User: How does a small protein grip a surface that mixes charged loops, exposed backbone and aromatic patches? The target is a eukaryotic NFACT RNA-binding domain-containing protein, and the starting design is a 73-residue minibinder.

Target: MVYIYKLSSAPHWRCYVGEDKYENEELLKVGWEEDIWFHVDTVSSCHCYLRLPSDVSWENIPATVLTEVGQLVKLNSITGNKLPHVNVIYSPFSNLRKEKGSDIGAVSFFDRKSVKKFLVEGRRRDLTNVTMKTRIEVPLETLQRETDQNNALRRQQAKEHAEEAARKEKLQKQDEIRLKHERSYASLMQSITPVSSVDEDDFM

Starting binder: MSEDEVTEEDLEELARIAREEFEKLGPGAKHAFAEAENAFGKPVYGRFRRDGDDVALVHAEVETEENKRRYKN

The predicted pose of the binder on its target:
Amino acid sequence: MVYIYKLSSAPHWRCYVGEDKYENEELLKVGWEEDIWFHVDTVSSCHCYLRLPSDVSWENIPATVLTEVGQLVKLNSITGNKLPHVNVIYSPFSNLRKEKGSDIGAVSFFDRKSVKKFLVEGRRRDLTNVTMKTRIEVPLETLQRETDQNNALRRQQAKEHAEEAARKEKLQKQDEIRLKHERSYASLMQSITPVSSVDEDDFM
Amino acid sequence: MSEDEVTEEDLEELARIAREEFEKLGPGAKHAFAEAENAFGKPVYGRFRRDGDDVALVHAEVETEENKRRYKN
């Protein structure tokens, strides 16, 4: 099962957590490019993913969102929750690395420079109590279906953009051809003496 | 060549392995990880993304002491 939460600070952004290490391993197969992975820095922790809108950079996540997610991550770490404060790290899903023979669900990073860290102090029960009440459980298949649907949508949008660009280029070329013909016709009409056409008896 | 640099030969081998992993994982998997050894016997890691029939490299890196750390549930 995968846990899905609604964040008060970003109620429309998908926030999900694998139930256990087996689900965490499976989630590596279906994550989105916009997904940002969160974990307590130095101790075992849940693996929490925040799905950003495509127009939000992971480097510009609002501080209110970071605080709420950080509190959630700390709460869902057995060791981290006992500590008065922890550092929480986060990185794009694309930066996660999985080695053959590593523990189930365990990950590392390709690039340590693409990892950010922030301090989470105490327990913000005002935040976590609300967030925890929003939790629902879904099978992995629900997330898989969402990923498949999103990929299909992106392929269709890319196709439509390519077709629109081709149509605009074709119309532009057709309009250039039409304008060349109109200029040629106008030039020809200006070279004709109009007075002879007024009498019309010259058209024999 | 540096033993910590990913070569074209490494990338070709990683891509071959990634395609095999996608076959094992089935059509639902959009990401696969590949691991090989470079010419110096060091592990080389790759991450690949699949969209339909297109397989694209996301990251590739030779294992170093700096990048060995793992994060667990």
């Amino acid at each position: 099962m995968v846990y899905i939460y609604k964040l008060s600070s970003a109620p429309h952004w998908r926030c999900y957590v694998g139930e256990d290490k087996y689900e965490n391993e499976e989630l590596l197969k279906v994550g989105w490019e916009e997904d940002i992975w969160f974990h307590v820095d130095t101790v075992s922790s849940c693996h929490c993913y925040l799905r950003l809108p495509s127009d939000v950079s992971w480097e510009n996540i609002p501080a209110t969102v970071l605080t709420e997610v950080g509190q959630l991550v700390k709460l869902n770490s057995i060791t981290g929750n006992k500590l008065p404060h922890v550092n929480v790290i986060y990185s794009p899903f694309s930066n996660l690395r999985k080695e053959k023979g590593s523990d189930i669900g365990a990950v590392s990073f390709f690039d340590r420079k693409s990892v950010k860290k922030f301090l989470v102090e105490g327990r913000r029960r005002d935040l976590t109590n609300v967030t925890m009440k929003t939790r629902i459980e879904v099978p992995l298949e629900t997330l898989q279906r969402e990923t498949d649907q999103n990929n299909a949508l992106r392929r269709q949008q890319a196709k439509e953009h390519a077709e629109e660009a081709a149509r605009k280029e074709k119309l532009q070329k057709q309009d250039e051809i039409r304008l060349k013909h109109e200029r040629s016709y106008a030039s020809l009409m200006q070279s004709i003496t109009p007075v002879s056409s007024v009498d019309e008896d010259d058209f024999m | 060549m540096s033993e910590d640099e990913v070569t074209e030969e490494d990338l070709e081998e990683l891509a071959r392995i990634a395609r095999e992993e996608f076959e094992k994982l089935g059509p639902g998997a959009k990401h696969a990880f590949a691991e090989a050894e470079n010419a110096f016997g060091k592990p080389v890691y790759g991450r690949f993304r699949r969209d339909g029939d297109d397989v694209a490299l996301v990251h590739a890196e030779v294992e170093t002491e700096e990048n060995k750390r793992r994060y667990k549930n």

Advisor: It needs to pair polar groups and cover greasy ones without crowding either. All structures and outcomes here are computed, not measured. Each variant carries one swap and is compared with the template, the best design so far.

User: Would methionine in place of Phe33 beat the starting binder?

Advisor: Probably not; it is predicted to fall short. Phe33, on the binder's first strand, rests against the target's Leu28, Arg97 and Lys98. Methionine yields no reliable bound structure, so a flexible chain may be a poor substitute for the flat ring.

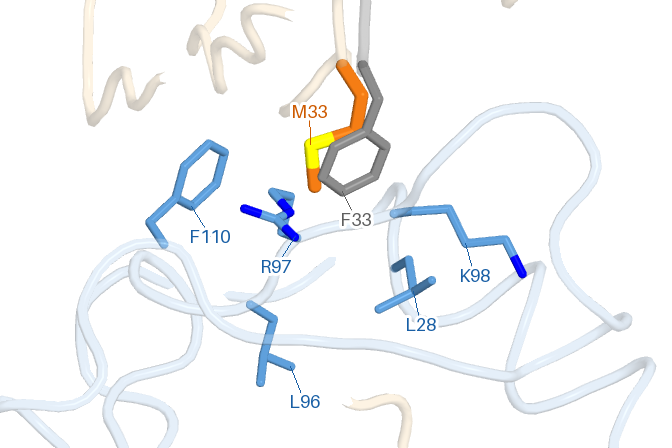
Methionine (orange) in place of Phe33 (gray), with target residues in blue, including Leu28, Arg97 and Lys98. These views use one predicted model apiece and draw its polar contacts as dashes; the text goes by what most predictions agree on, which may be fewer bonds.

User: Is serine in place of Asn73, the binder's last residue, a neutral change?

Advisor: No, it is predicted to help. Both residues touch the target's Lys21 and hydrogen-bond to its Asn24. Serine gives up contacts with target Asp20 and Ser44, but its side chain bonds to His47 and the Gly105 backbone. A short hydroxyl seems to suit this polar spot, and Ser73 joins the template.

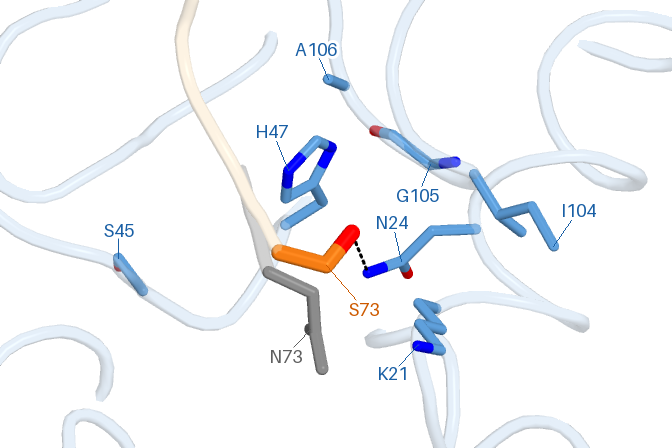
Serine in place of Asn73, near target Lys21, Asn24, His47 and Gly105.

User: Does methionine in place of His59 make a stronger binder?

Advisor: Yes, stronger in the prediction. On the third strand, methionine keeps histidine's contact with target Phe110 but loses its hydrogen bond to the target's Ser94 backbone. Binder Asp51 also loses a salt bridge to target Arg155. A greasier neighbor for the ring may outweigh both losses. Met59 is carried forward.

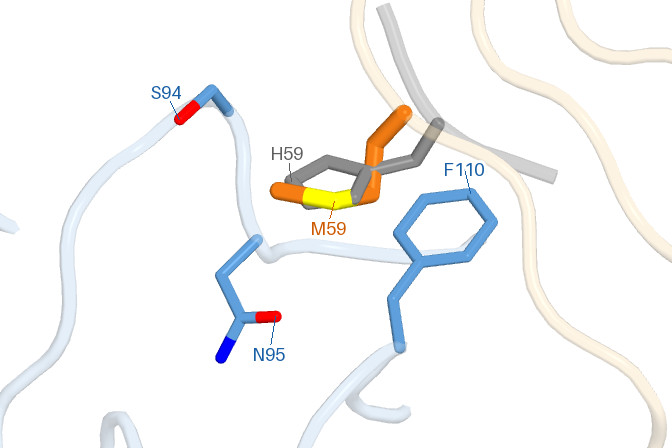
Methionine in place of His59, near target Ser94, Asn95 and Phe110.

User: Weaker or stronger: isoleucine in place of Phe33?

Advisor: Much weaker, as modelled, with no dependable placement on the target. Isoleucine is hydrophobic, but its short, branched shape probably cannot cover target Leu28, Arg97 and Lys98 as the ring does.

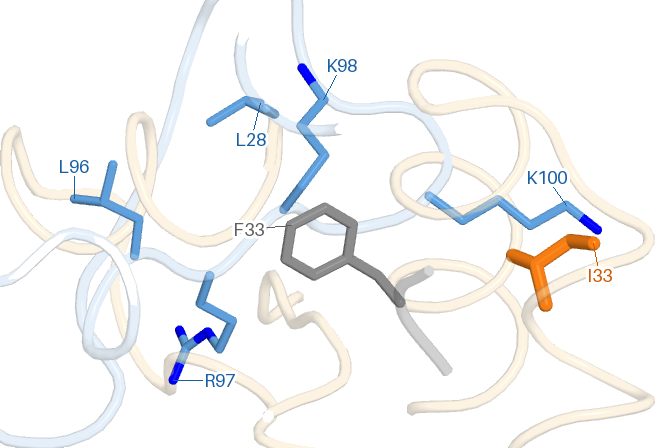
Isoleucine in place of Phe33, overlaid on the template's pose near target Leu28, Arg97 and Lys98.

User: Would methionine in place of Phe33 beat the template now that it carries Ser73 and Met59?

Advisor: Probably not; it is expected to fall far short. The bound arrangement is again uncertain, so those gains apparently cannot make up for the missing ring.

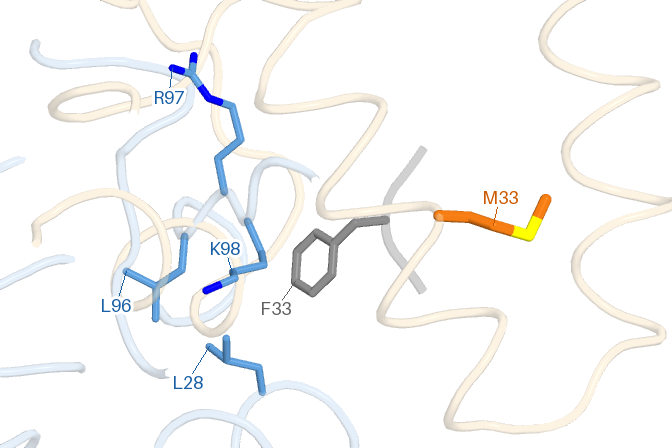
Methionine in place of Phe33, overlaid on the template's pose near target Leu28, Arg97 and Lys98.

User: Is phenylalanine in place of Tyr71 neutral?

Advisor: No, it is predicted to hurt. In the binder's tail, either ring nestles among the target's Trp37, His39, Ile89 and Phe109, while the backbone pairs with target Val107. Only a hydroxyl is removed, and these contacts do not explain the drop.

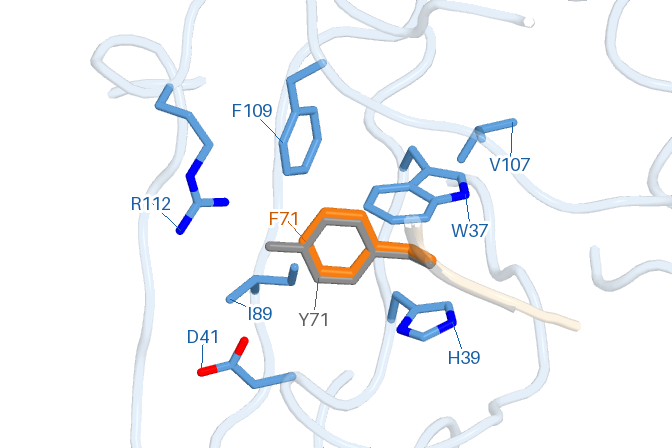
Phenylalanine in place of Tyr71, among target Trp37, His39, Ile89 and Phe109.

User: Does tryptophan in place of Phe33 bind more strongly?

Advisor: No, it is computed to be far weaker. It keeps the old contacts, reaches target Phe110 and hydrogen-bonds to the target's Leu96 backbone. However, binder Arg47 loses its own bond to that backbone, suggesting that the larger ring intrudes on a useful neighbor.

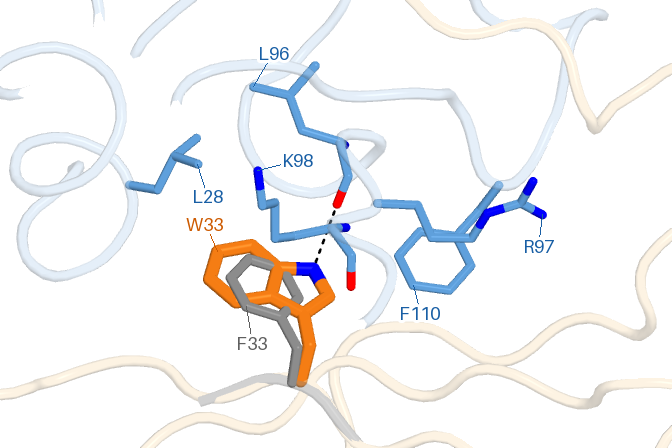
Tryptophan in place of Phe33, near target Leu28, Leu96, Arg97 and Phe110.

User: Weaker or stronger: proline in place of Glu35?

Advisor: Far weaker, the prediction says. Glu35, on the first strand, lies against target Lys100 and hydrogen-bonds to its backbone. Proline cannot make that bond and may distort the strand; the complex no longer settles into a trustworthy arrangement.

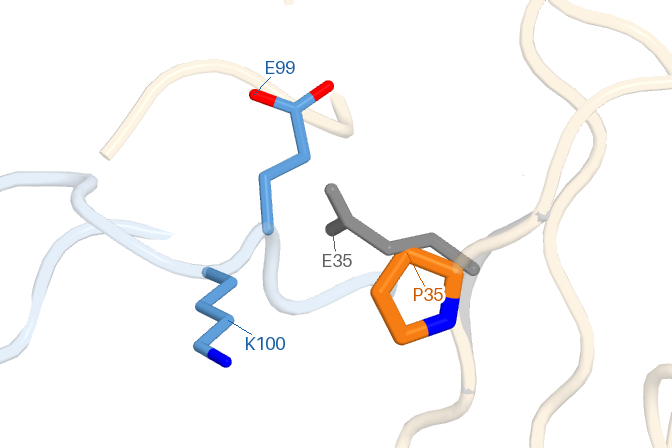
Proline in place of Glu35, overlaid on the template's pose near target Glu99 and Lys100.

User: Would leucine in place of Tyr71 beat the template?

Advisor: Probably not; they are predicted to be about even. Leucine trades target His39 for a side-chain contact with Val107, keeping Trp37, Ile89 and Phe109. Around it, the binder's tail gains some contacts and loses others, including Lys72's salt bridge to target Asp103. The pocket apparently accepts a nonaromatic filling, but Tyr71 stays.

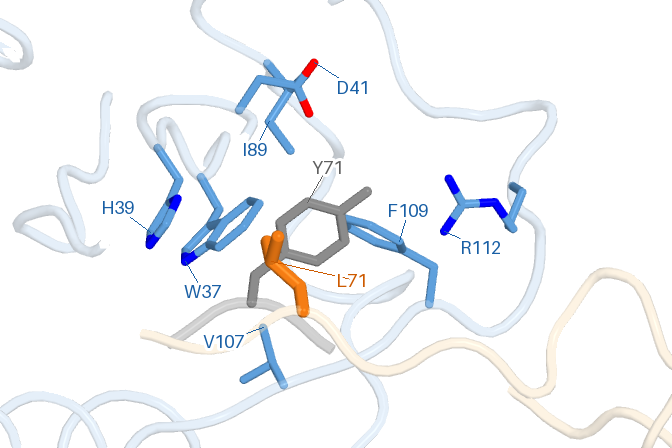
Leucine in place of Tyr71, among target Trp37, Ile89, Val107 and Phe109.

User: Is threonine in place of Glu61 neutral?

Advisor: No, the model finds it beneficial. Glutamate, on the third strand, simply leans on target Phe110. Threonine keeps that contact and hydrogen-bonds to the same residue's backbone, while binder Met59 gains a contact with target Asn95. A compact, uncharged hydroxyl plausibly fits better here. Thr61 enters the template.

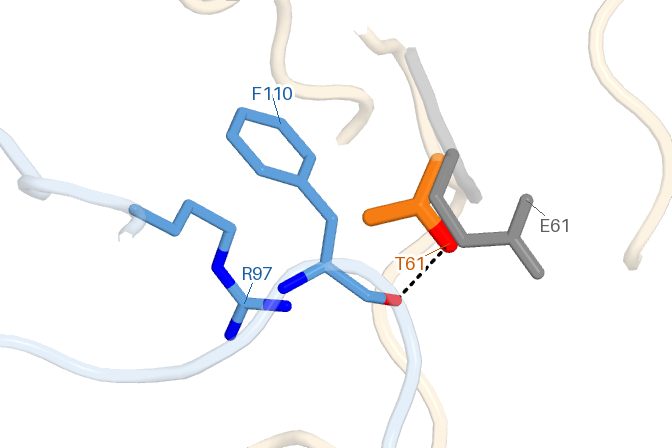
Threonine in place of Glu61, near target Arg97 and Phe110.

User: Does alanine in place of Gly28 make a stronger binder?

Advisor: No, a much weaker one is predicted, without a convincing bound structure. This loop glycine only grazes the target's Gln144 and Asp148, so its contacts explain little. The loop may need a backbone shape that glycine adopts more easily.

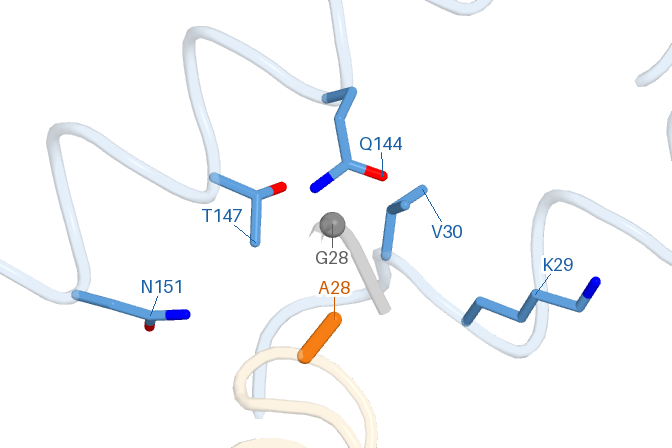
Alanine in place of Gly28, overlaid on the template's pose near target Lys29, Val30 and Gln144.

User: Weaker or stronger: aspartate in place of Ser73?

Advisor: Weaker, as computed. Aspartate keeps target Lys21 and Asn24 and picks up Asp20 and Ser44, but loses serine's bonds to His47 and Gly105. Bringing a negative charge beside the target's Asp20 may add to the cost.

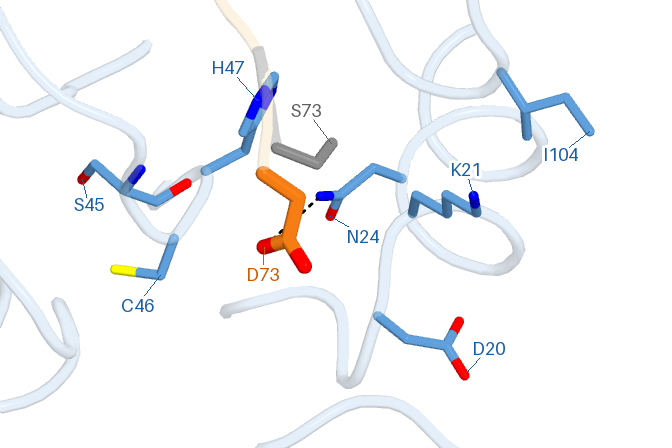
Aspartate in place of Ser73, near target Asp20, Lys21, Asn24 and His47.

User: Would leucine in place of Ser73 beat the template?

Advisor: Probably not; it is predicted to trail badly. Leucine touches target Lys21 and its backbone bonds to Ser44, but the bonds to Asn24, His47 and Gly105 vanish. Farther away, binder Arg49 gains a salt bridge to target Glu33, and binder Thr61 loses its hydrogen bond. Greasy bulk likely leaves this site's polar groups unsatisfied.

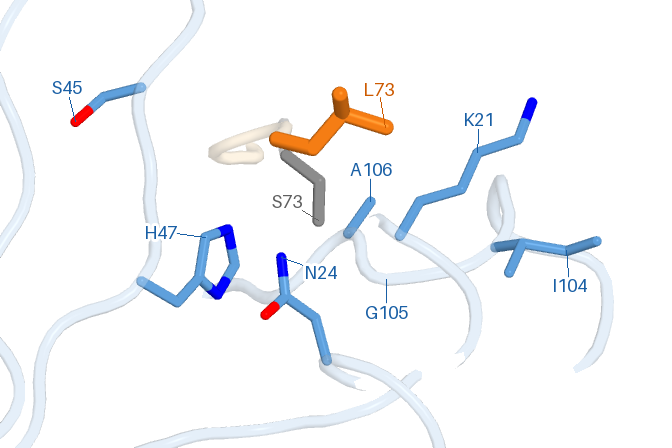
Leucine in place of Ser73, near target Lys21, Asn24, His47 and Gly105.

User: Is tyrosine in place of Glu63 neutral?

Advisor: No, it is expected to be very detrimental. Glu63 sits in a binder loop near the like-charged target Glu99, yet tyrosine finds no lasting contact. Binder Thr61 and Asn67 lose hydrogen bonds to target Phe110 and Arg97, respectively, and binder Arg70 leaves target Ser102. The swap may unsettle the stretch leading into the tail.

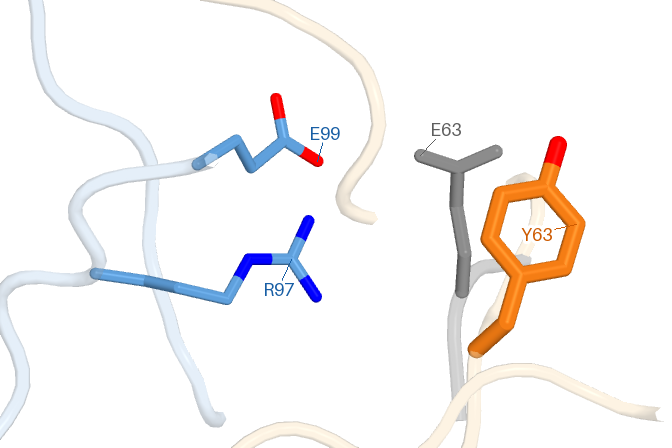
Tyrosine in place of Glu63, near target Arg97 and Glu99.

User: Does tyrosine in place of Lys72 bind more strongly?

Advisor: No, it is modelled as roughly equivalent. This tail position keeps its backbone bonds to target His39 and Ser45, and trades a salt bridge with Asp103 for ring contacts with Asp103 and Ala106. The backbone may matter more than the charge. Lys72 stays.

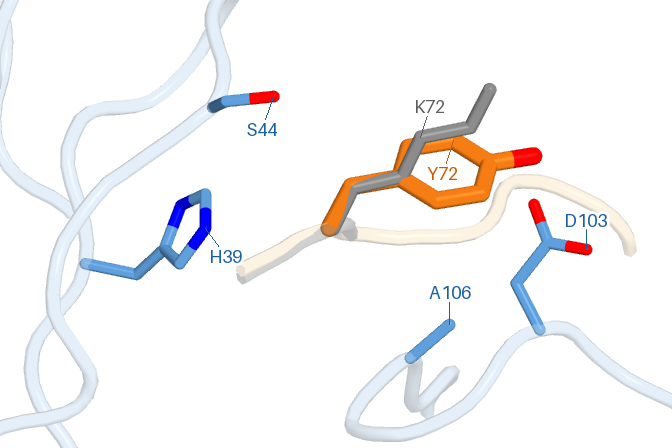
Tyrosine in place of Lys72, near target His39, Asp103 and Ala106.

User: Weaker or stronger: arginine in place of Glu35?

Advisor: Weaker, by prediction. Glutamate's hold on target Lys100 disappears, and arginine finds no consistent partner. A positive charge probably sits poorly beside that lysine.

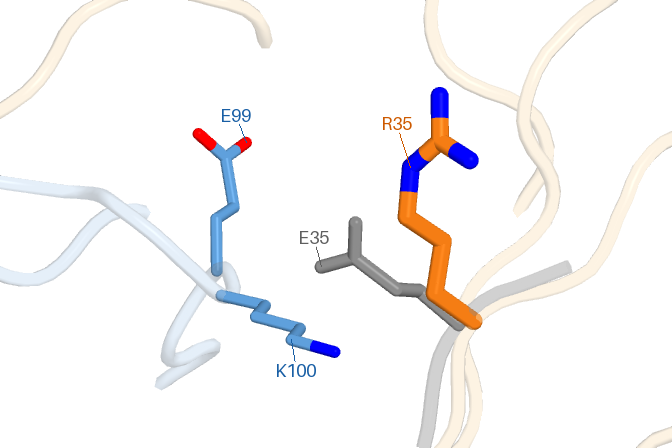
Arginine in place of Glu35, near target Glu99 and Lys100.

User: Would alanine in place of Arg47 beat the template?

Advisor: Probably not; it is predicted to be far behind. From the second strand, Arg47 hydrogen-bonds to the backbones of target Leu28, Phe93 and Leu96 and lies against Phe93, Ser94 and Phe110. Alanine keeps only Phe110, and binder Met59 and Thr61 each lose a contact, though binder Lys30 gains one with target Thr147. Arginine's reach and multiple hydrogen-bond donors appear to tie this region together.

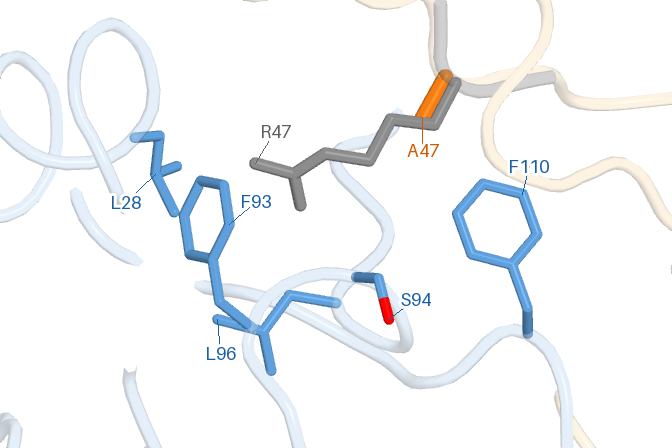
Alanine in place of Arg47, near target Leu28, Phe93, Leu96 and Phe110.

User: Which design comes out best overall?

Advisor: The template with Ser73, Met59 and Thr61. It is predicted to bind far better than the start, with a confidently modelled interface.

Final binder: MSEDEVTEEDLEELARIAREEFEKLGPGAKHAFAEAENAFGKPVYGRFRRDGDDVALVMATVETEENKRRYKS

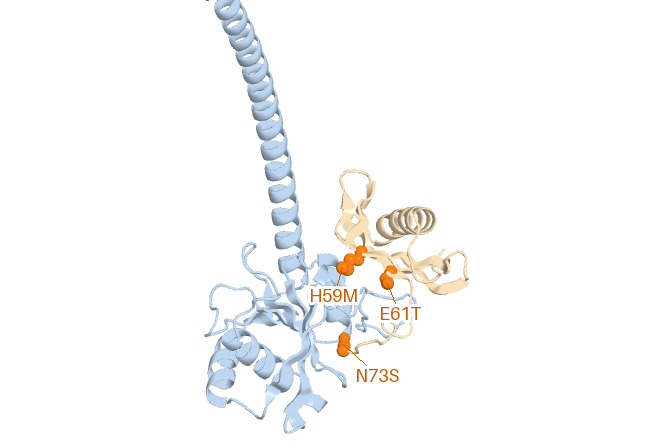
The final complex, with the target pale blue, the binder pale orange and the changed side chains as orange spheres.

User: What does this target want from a binder?

Advisor: On the binder's strands, the predictions favor phenylalanine at 33, arginine at 47 to bond with exposed target backbone, and glutamate at 35 beside target Lys100. Around target Phe110, they favor methionine at 59 and threonine at 61.

In the binder's tail, they favor tyrosine or leucine at 71 for the hydrophobic pocket, intact backbone bonds at 72 with either lysine or tyrosine, and a small hydroxyl at 73. Binder Gly28 and Glu63 seem worth keeping despite their sparse contacts.

They argue against other hydrophobic shapes at 33, proline or positive charge at 35, a shortened side chain at 47, phenylalanine at 71, and an acid or greasy bulk at 73. An added contact appears to be a poor bargain when it costs a neighbor its hydrogen bond.